Editing a nanobody against a DUF5666 domain protein

The target, a DUF5666 domain-containing protein from Chromatiaceae: MHAKPFLVLLLGLMPALAWGAPDLVLELDQTQRLIPSNVRYERLGNSVLISGKMVKPVEGRGRILGHAHVQVLTIDGQILAAIEVPLTNFQPSAKSPQRADFATRIDPLPVGARVIRVRYDASGRTGDAGDPP

The starting nanobody: QVQLQESGGGLVQAGGSLRLSCAASGSNVSSYTMGWYRQAPGKEREFVAGITSDGSTSYADSVKGRFTISRDNDTVYLQMNSLKPEDTAVYYCAAARNMIFFELPRGAYWGQGTQVTVSS

Computed backbone of the complex, before any changes:
């Protein structure tokens, strides 16, 4: 007998092949008044931590209001989540571009998530009293 | 404060159509993400369709191709075509700044609901 019983059992288990989930794709919208920069993500179990900066071009002046808008999508563009993220650690400087930080956790990361889209959103107000209780 | 009022529910035969409306009032409601959820007797409330302030949409698999969500500033619509008995439920409008569509949004404003009944 040349075939080992263990090898025969392995052939019977072939349908259980599992591949890891693909990495998420970052889409950074650079068409708004602030530009997402140094955006990254880390998977934490069934959730994802997303962080980065919003940077104002040197030529821009005026007050900076708004927030980061983080969307999660499927590969075919169906939106799964939409999150307004406050900007923090504002760094106003006459000698360098203004910038602010953002970070959020999406828990759970929706099934089918493949794309994280980040843009600056000038609409709305951080800490708006219109949020539900 | 945001207030939501659903309308357009009713009784319809299978294969028929209904259009639900959700009128929203309050500060900055046009910047909110809006969604439709439904709850059948003895079941948990579930996501149906959602639309962001910039017009991006999402649908539950069970309604794709049959339902269409749209919005006109402060009013959100759900056009429901090819209705089936399993679509029978109370339909709720929800508004929030943050939504994970396939879960119930935390901290959302909710309407009182409108009954949709689909007879076979």
């Amino acid at each position: 007998m040349h075939a080992k019983p263990f090898l025969v059992l392995l052939l019977g288990l072939m349908p259980a092949l599992a591949w890891g989930a693909p990495d998420l794709v970052l889409e950074l919208d650079q068409t708004q008044r602030l530009i997402p920069s140094n955006v990254r993500y880390e998977r934490l179990g069934n959730s994802v931590l997303i962080s980065g900066k919003m940077v104002k071009p040197v030529e821009g002046r005026g007050r900076i209001l708004g927030h980061a808008h983080v969307q999660v999508l499927t590969i075919d563009g169906q939106i799964l989540a939409a999150i307004e993220v406050p900007l923090t650690n504002f760094q106003p400087s006459a000698k360098s571009p203004q910038r602010a930080d953002f970070a959020t956790r999406i828990d759970p990361l929706p099934v089918g998530a493949r794309v994280i889209r980040v843009r600056y959103d000038a609409s709305g107000r951080t800490g708006d009293a219109g949020d539900p209780p | 404060q945001v207030q939501l009022q659903e309308s357009g529910g009713g009784l319809v035969q299978a294969g028929g159509s209904l259009r639900l409306s959700c009128a929203a009032s309050g500060s900055n409601v046009s910047s909110y993400t809006m969604g439709w959820y439904r709850q059948a007797p003895g079941k948990e409330r579930e996501f149906v369709a959602g639309i962001t302030s910039d017009g991006s949409t999402s649908y539950a698999d069970s309604v794709k191709g049959r339902f269409t969500i749209s919005r006109d500033n402060d009013t959100v619509y759900l056009q429901m075509n090819s209705l089936k008995p399993e679509d029978t439920a109370v339909y709720y409008c929800a508004a929030a700044r943050n939504m994970i569509f396939f879960e119930l949004p935390r901290g959302a404003y909710w309407g009182q609901g409108t009954q949709v009944t689909v007879s076979s």

The site centers on a target strand running from Leu80 to Glu84, preceded by loop residues Gln78 and Ile79. The binder's CDR3 lies along this strand and also reaches target Pro108 and Asp131, while CDR2 meets Gln78, Ile79 and Arg119. Numbering is sequential along each chain, not an antibody scheme. All structures and outcomes here are computational predictions of the interface, not measurements. Each variant is built on the running best and compared with it.

F102M, in CDR3, ranks about the same, so the start remains the running best. Binder Phe102 rests against target Leu80, whereas methionine finds no lasting contact. The ring's packing appears dispensable.

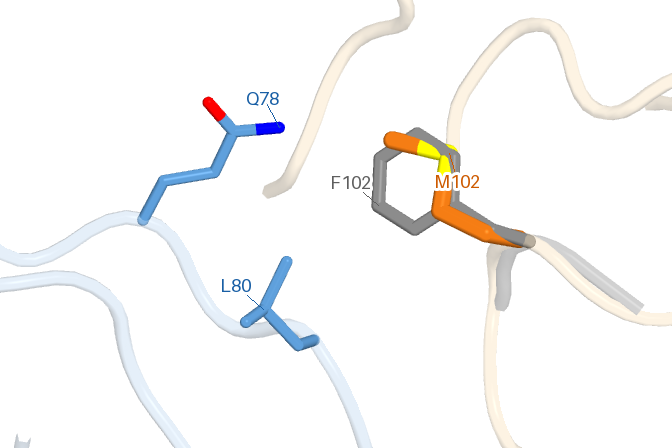
F102M near target Gln78 and Leu80, with the old side chain gray, the new one orange and target residues blue. Only one of the repeated predictions is pictured each time, with dashes for its possible hydrogen bonds; the discussion ignores those that don't recur across predictions.

Y109V, also in CDR3, leaves the ranking essentially unchanged and is not kept. Binder Tyr109 only grazes target Pro132 and Pro133, so little seems lost when the shorter valine makes no stable contact.

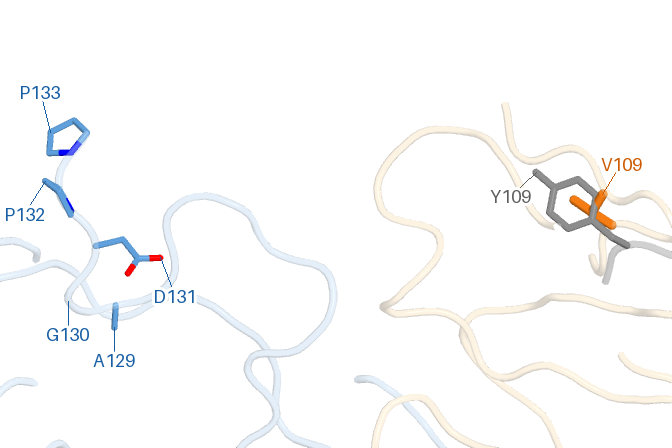
Y109V beside target Ala129 to Pro133.

With M99F, the modelled interface holds level, and the edit is dropped. Both residues make a backbone-to-backbone hydrogen bond with target Ala82, which needs no particular side chain. Neighboring binder Ile100 loses its packing on target Ala81 without evident cost.

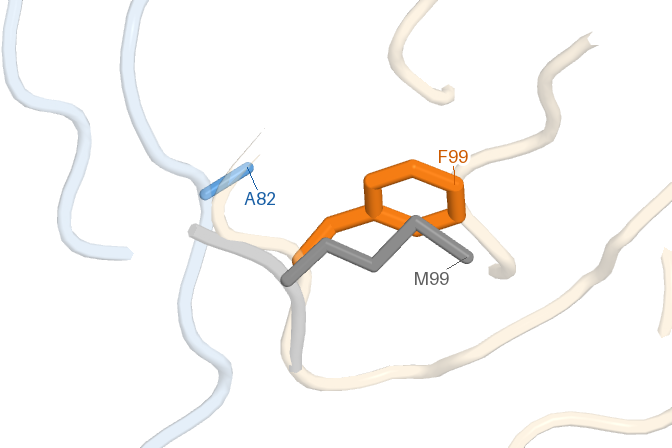
M99F beside target Ala82.

A108M and Y109M together rank far lower and are discarded. Binder Ala108 has no stable target contact, and Tyr109 only brushes the target's terminal prolines, yet the variant cannot be placed with confidence. Valine is tolerated at 109, which casts suspicion on the added bulk at 108, but neither methionine is tested alone.

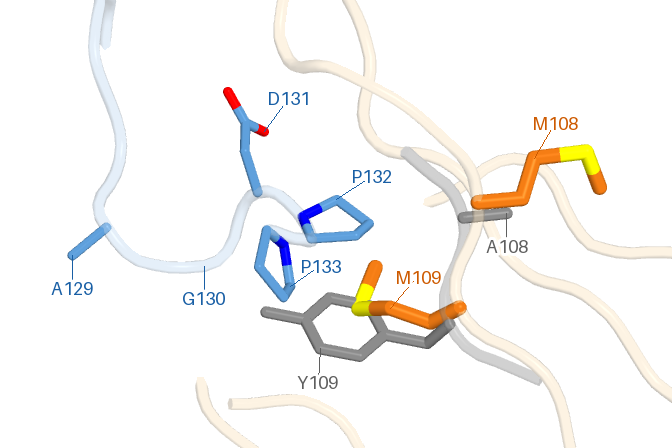
A108M and Y109M, laid onto the earlier design's pose, near target Ala129 to Pro133.

N28A, in CDR1, makes no real difference and is left behind. Binder Asn28 has only a glancing contact with target Arg125, and alanine has none that persists. The amide probably contributes little.

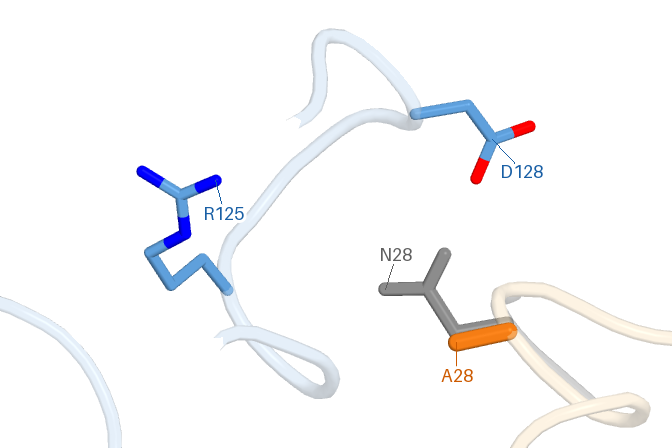
N28A near target Arg125 and Asp128.

S31H ranks higher and becomes the running best. Where the small serine in CDR1 scarcely reaches target Glu84, histidine packs against target Arg125, and binder Ser27 gains contact with target Ala129. The larger, polar ring plausibly helps by bridging the gap to this charged target loop.

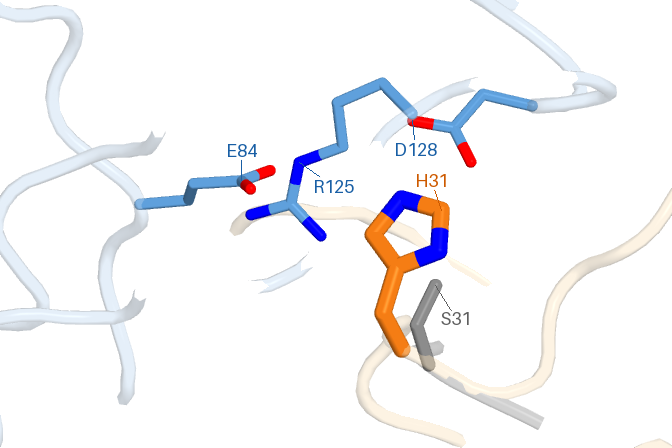
S31H among target Glu84, Arg125 and Asp128.

R97T, in CDR3, comes out about even and is not adopted. Binder Arg97 forms salt bridges with target Glu84 and Asp131. Threonine gives these up but still packs on Glu84 and hydrogen-bonds to it through the backbone. Binder His31 gains packing on target His67, Glu84 and Gly124, while binder Ser27, Tyr32 and Tyr59 lose contacts. The gains may offset the losses.

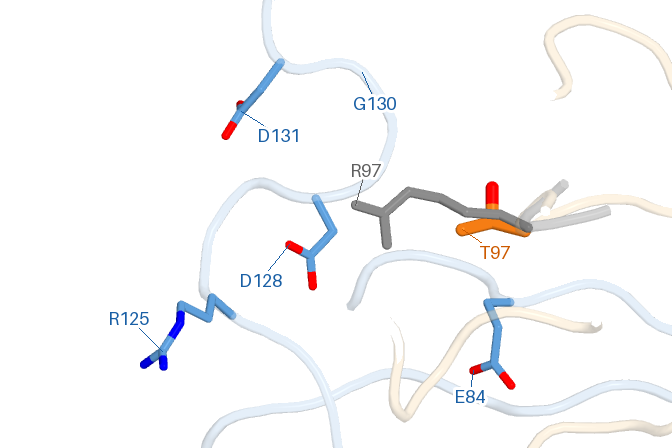
R97T with target Glu84, Arg125, Asp128, Gly130 and Asp131.

The modelled interface deteriorates with M99L, so methionine stays. The backbone bond to target Ala82 survives, and binder Arg97 and Phe102 gain contacts. However, binder Asp54 loses a hydrogen bond to target Gln71, Ser56 leaves target Ile79, and Glu103 leaves target Pro108. Since phenylalanine is tolerated here, size is an unlikely cause. Leucine may shift the pose, but its own contact does not explain the result.

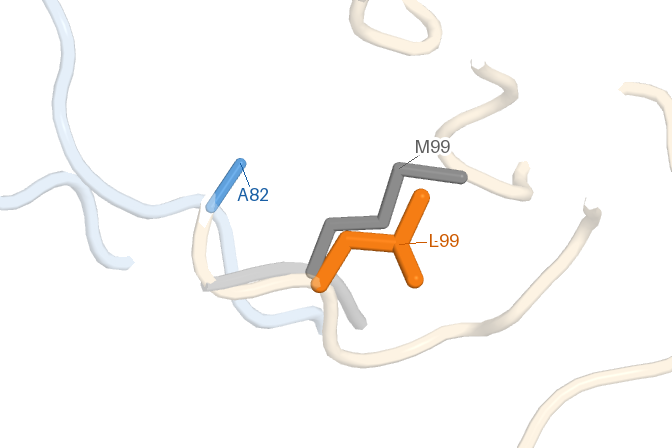
M99L beside target Ala82.

S58R, in CDR2, ranks level with the running best and is set aside. Binder Ser58 packs on target Gln78 and Ile79, hydrogen-bonding to Gln78 and to the Ile79 backbone. Arginine keeps only the Ile79 contacts. Elsewhere, binder His31, Thr52 and Arg97 gain contacts while Tyr59 and Glu103 lose theirs, apparently an even trade.

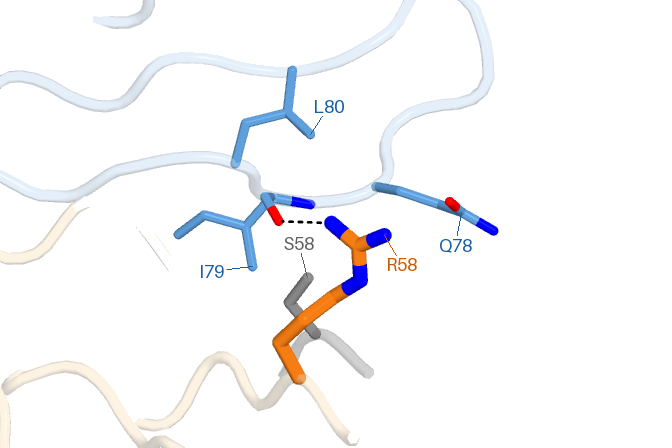
S58R against target Gln78, Ile79 and Leu80.

N98M improves the modelled interface and joins S31H in the running best. Binder Asn98, in CDR3, packs on target Ile83 and hydrogen-bonds to the Glu84 backbone. Methionine gives up that bond but keeps the packing, and its flexible, nonpolar chain is probably a better partner for isoleucine. Binder His31 also settles against target His67, Glu84 and Gly124, although Ser58, Tyr59 and Glu103 lose contacts.

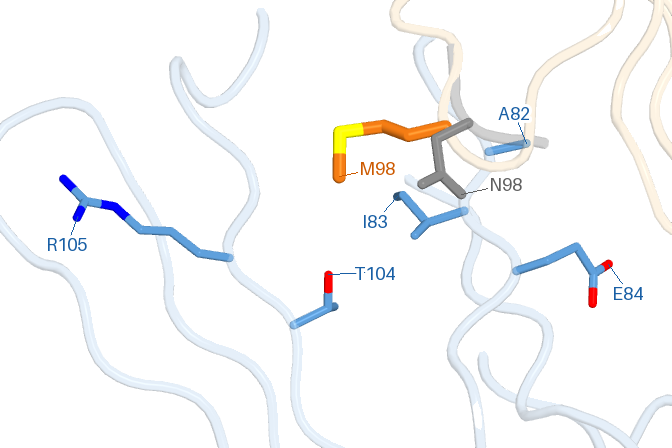
N98M with target Ala82, Ile83, Glu84, Thr104 and Arg105.

S58R combined with E103R ranks higher, and both edits are carried forward. Binder Ser58 by now holds only the backbone of target Ile79. Arginine keeps that bond, packs on Gln78 and Ile79, and hydrogen-bonds to Gln78. In CDR3, Arg103 lies against target Pro108, which Glu103 only skims. Binder Ile100 gains target Ile106 and Pro108, and Phe101 gains Ala81, though Arg97 loses a bond to the Ala129 backbone. Arginine's long stem can pack while its tip donates hydrogen bonds, which may suit these sites. S58R alone is neutral, but in a design lacking Met98, so the credit cannot be assigned to either edit.

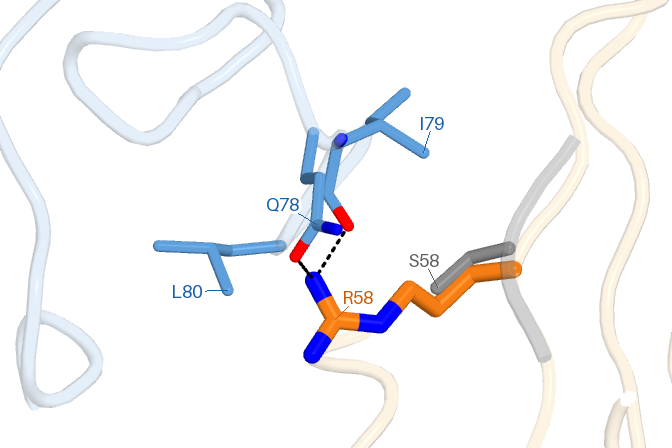
S58R against target Gln78, Ile79 and Leu80.

M98P drops the ranking sharply and is rejected. Binder Met98 packs on target Ile83, while the proline variant has no reliable predicted pose. Unlike asparagine and methionine, proline restricts the backbone and lacks an amide hydrogen, so it probably distorts the stretch of CDR3 that pairs with the target strand.

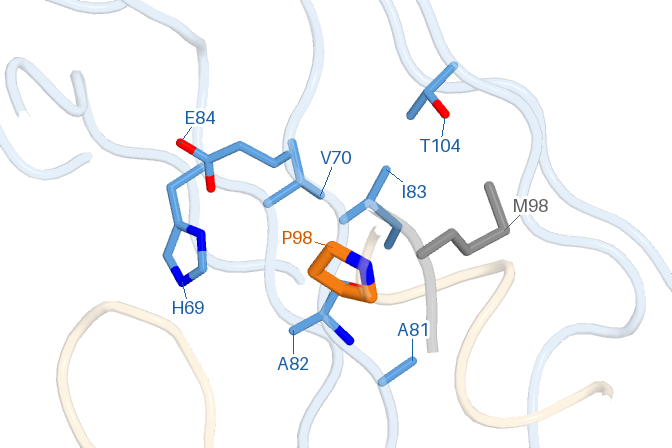
M98P, laid onto the earlier design's pose, with target His69, Val70, Ala81 to Glu84 and Thr104.

With A108D, the modelled interface deteriorates greatly, and alanine stays. Binder Ala108 just brushes target Pro132, and aspartate makes no lasting contact. Binder Tyr109 loses hydrogen bonds to the backbone of target Ala129 and Gly130, and Ile100 loses target Ile106. Taken with the double methionine variant, this suggests that a larger residue at 108 upsets the shape of CDR3. Repulsion from target Asp131 might add to the damage here.

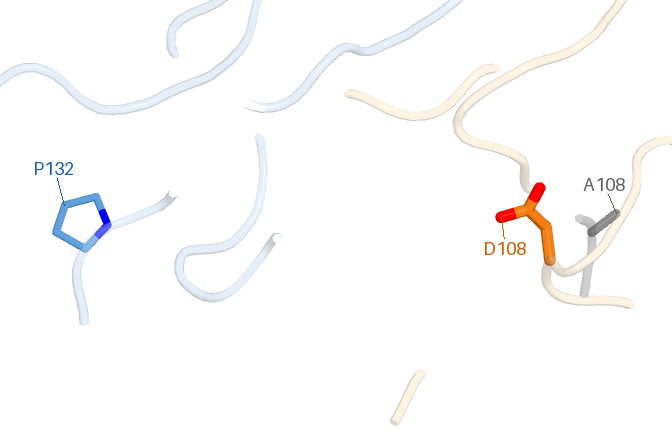
A108D near target Pro132.

T33A, in CDR1, leaves the ranking about where it is and is not retained. Binder Thr33 makes only marginal contact with target Ala82, and alanine makes none that lasts. Binder Ile100 loses target Ile106 and Phe101 loses Ala81, so these particular contacts seem to matter little by themselves.

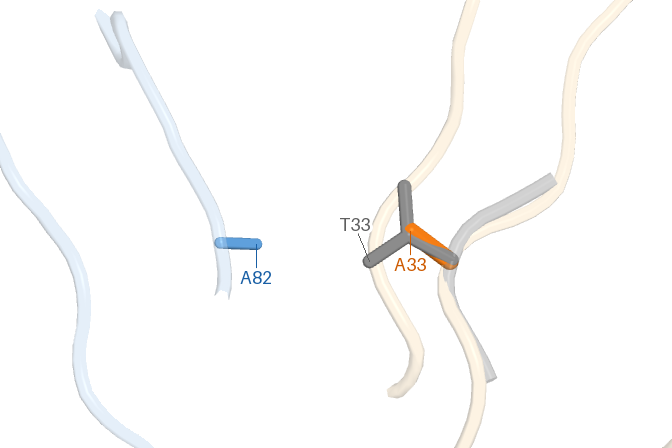
T33A near target Ala82.

F101I ranks much lower and is discarded. Binder Phe101 spreads over target Ile79, Leu80 and Ala81 and pairs its backbone with Leu80. With isoleucine, no dependable pose emerges. Hydrophobicity alone seems insufficient, perhaps because a shorter, branched side chain cannot cover the patch as a flat ring does.

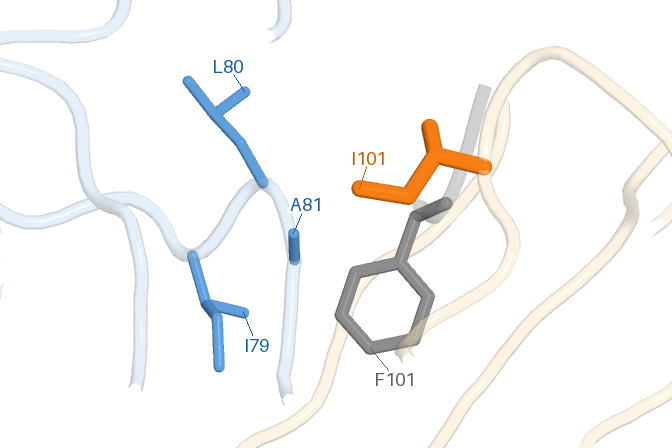
F101I, laid onto the earlier design's pose, against target Ile79, Leu80 and Ala81.

R58Y causes a large fall in rank, so arginine remains. Binder Arg58 both packs on and hydrogen-bonds to target Gln78 and Ile79, whereas the tyrosine variant cannot be positioned reliably. Both small serine and flexible arginine fit here, suggesting that a broad, rigid ring crowds the loop or misses its backbone.

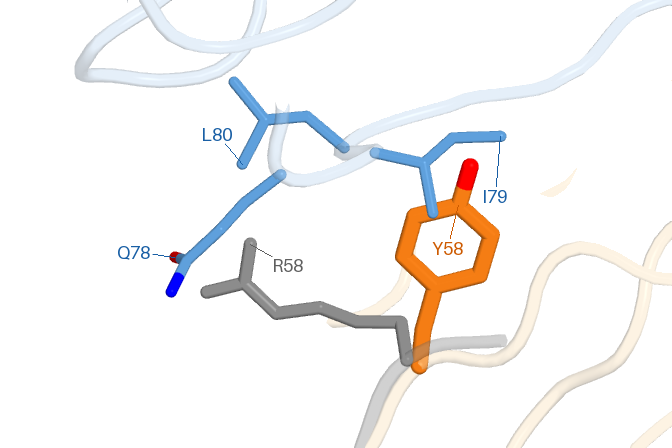
R58Y, laid onto the earlier design's pose, against target Gln78, Ile79 and Leu80.

The best design overall carries S31H, S58R, N98M and E103R. It ranks far higher than the start, though its predicted interface is only moderately confident and real binding is unknown.

Its sequence: QVQLQESGGGLVQAGGSLRLSCAASGSNVSHYTMGWYRQAPGKEREFVAGITSDGSTRYADSVKGRFTISRDNDTVYLQMNSLKPEDTAVYYCAAARMMIFFRLPRGAYWGQGTQVTVSS

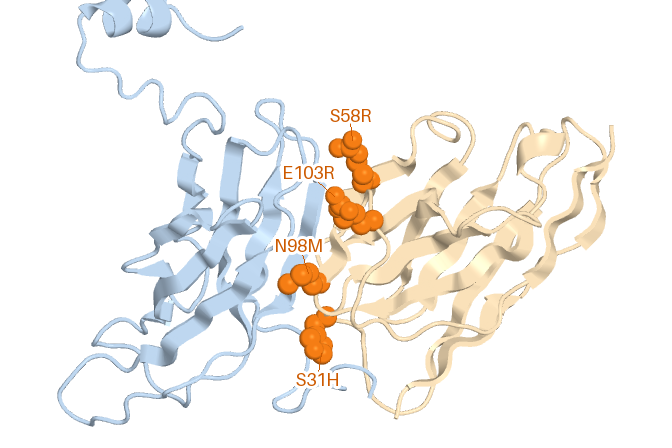
The whole final complex, with the target pale blue, the binder pale orange and side chains that differ from the start as orange spheres.

Against this target, the predictions favor a CDR3 that runs along the exposed strand, with binder positions 97, 99 and 101 pairing through their backbones with target Glu84, Ala82 and Leu80. They favor a flexible, nonpolar side chain at binder 98 against target Ile83, and an aromatic ring at 101 over target Ile79 to Ala81. Binder Ile100 covers the nonpolar patch around target Ile106 and Pro108, and binder Asp54 forms a salt bridge with target Arg119, though neither is tested by an edit.

Around this core, the predictions favor histidine at binder 31, which in the final model packs between target His67, Glu84 and Gly124 and hydrogen-bonds to Asp128. Arginines at binder 58 and 103 are favored as a pair, reaching target Gln78 and Ile79 on one side and Pro108 on the other. Binder positions 28, 33, 97, 102 and 109 each tolerate the single substitution tried alone. The models argue against proline at 98, leucine at 99, isoleucine at 101 and tyrosine at 58, and for keeping binder 108 small and uncharged even though it hardly meets the target.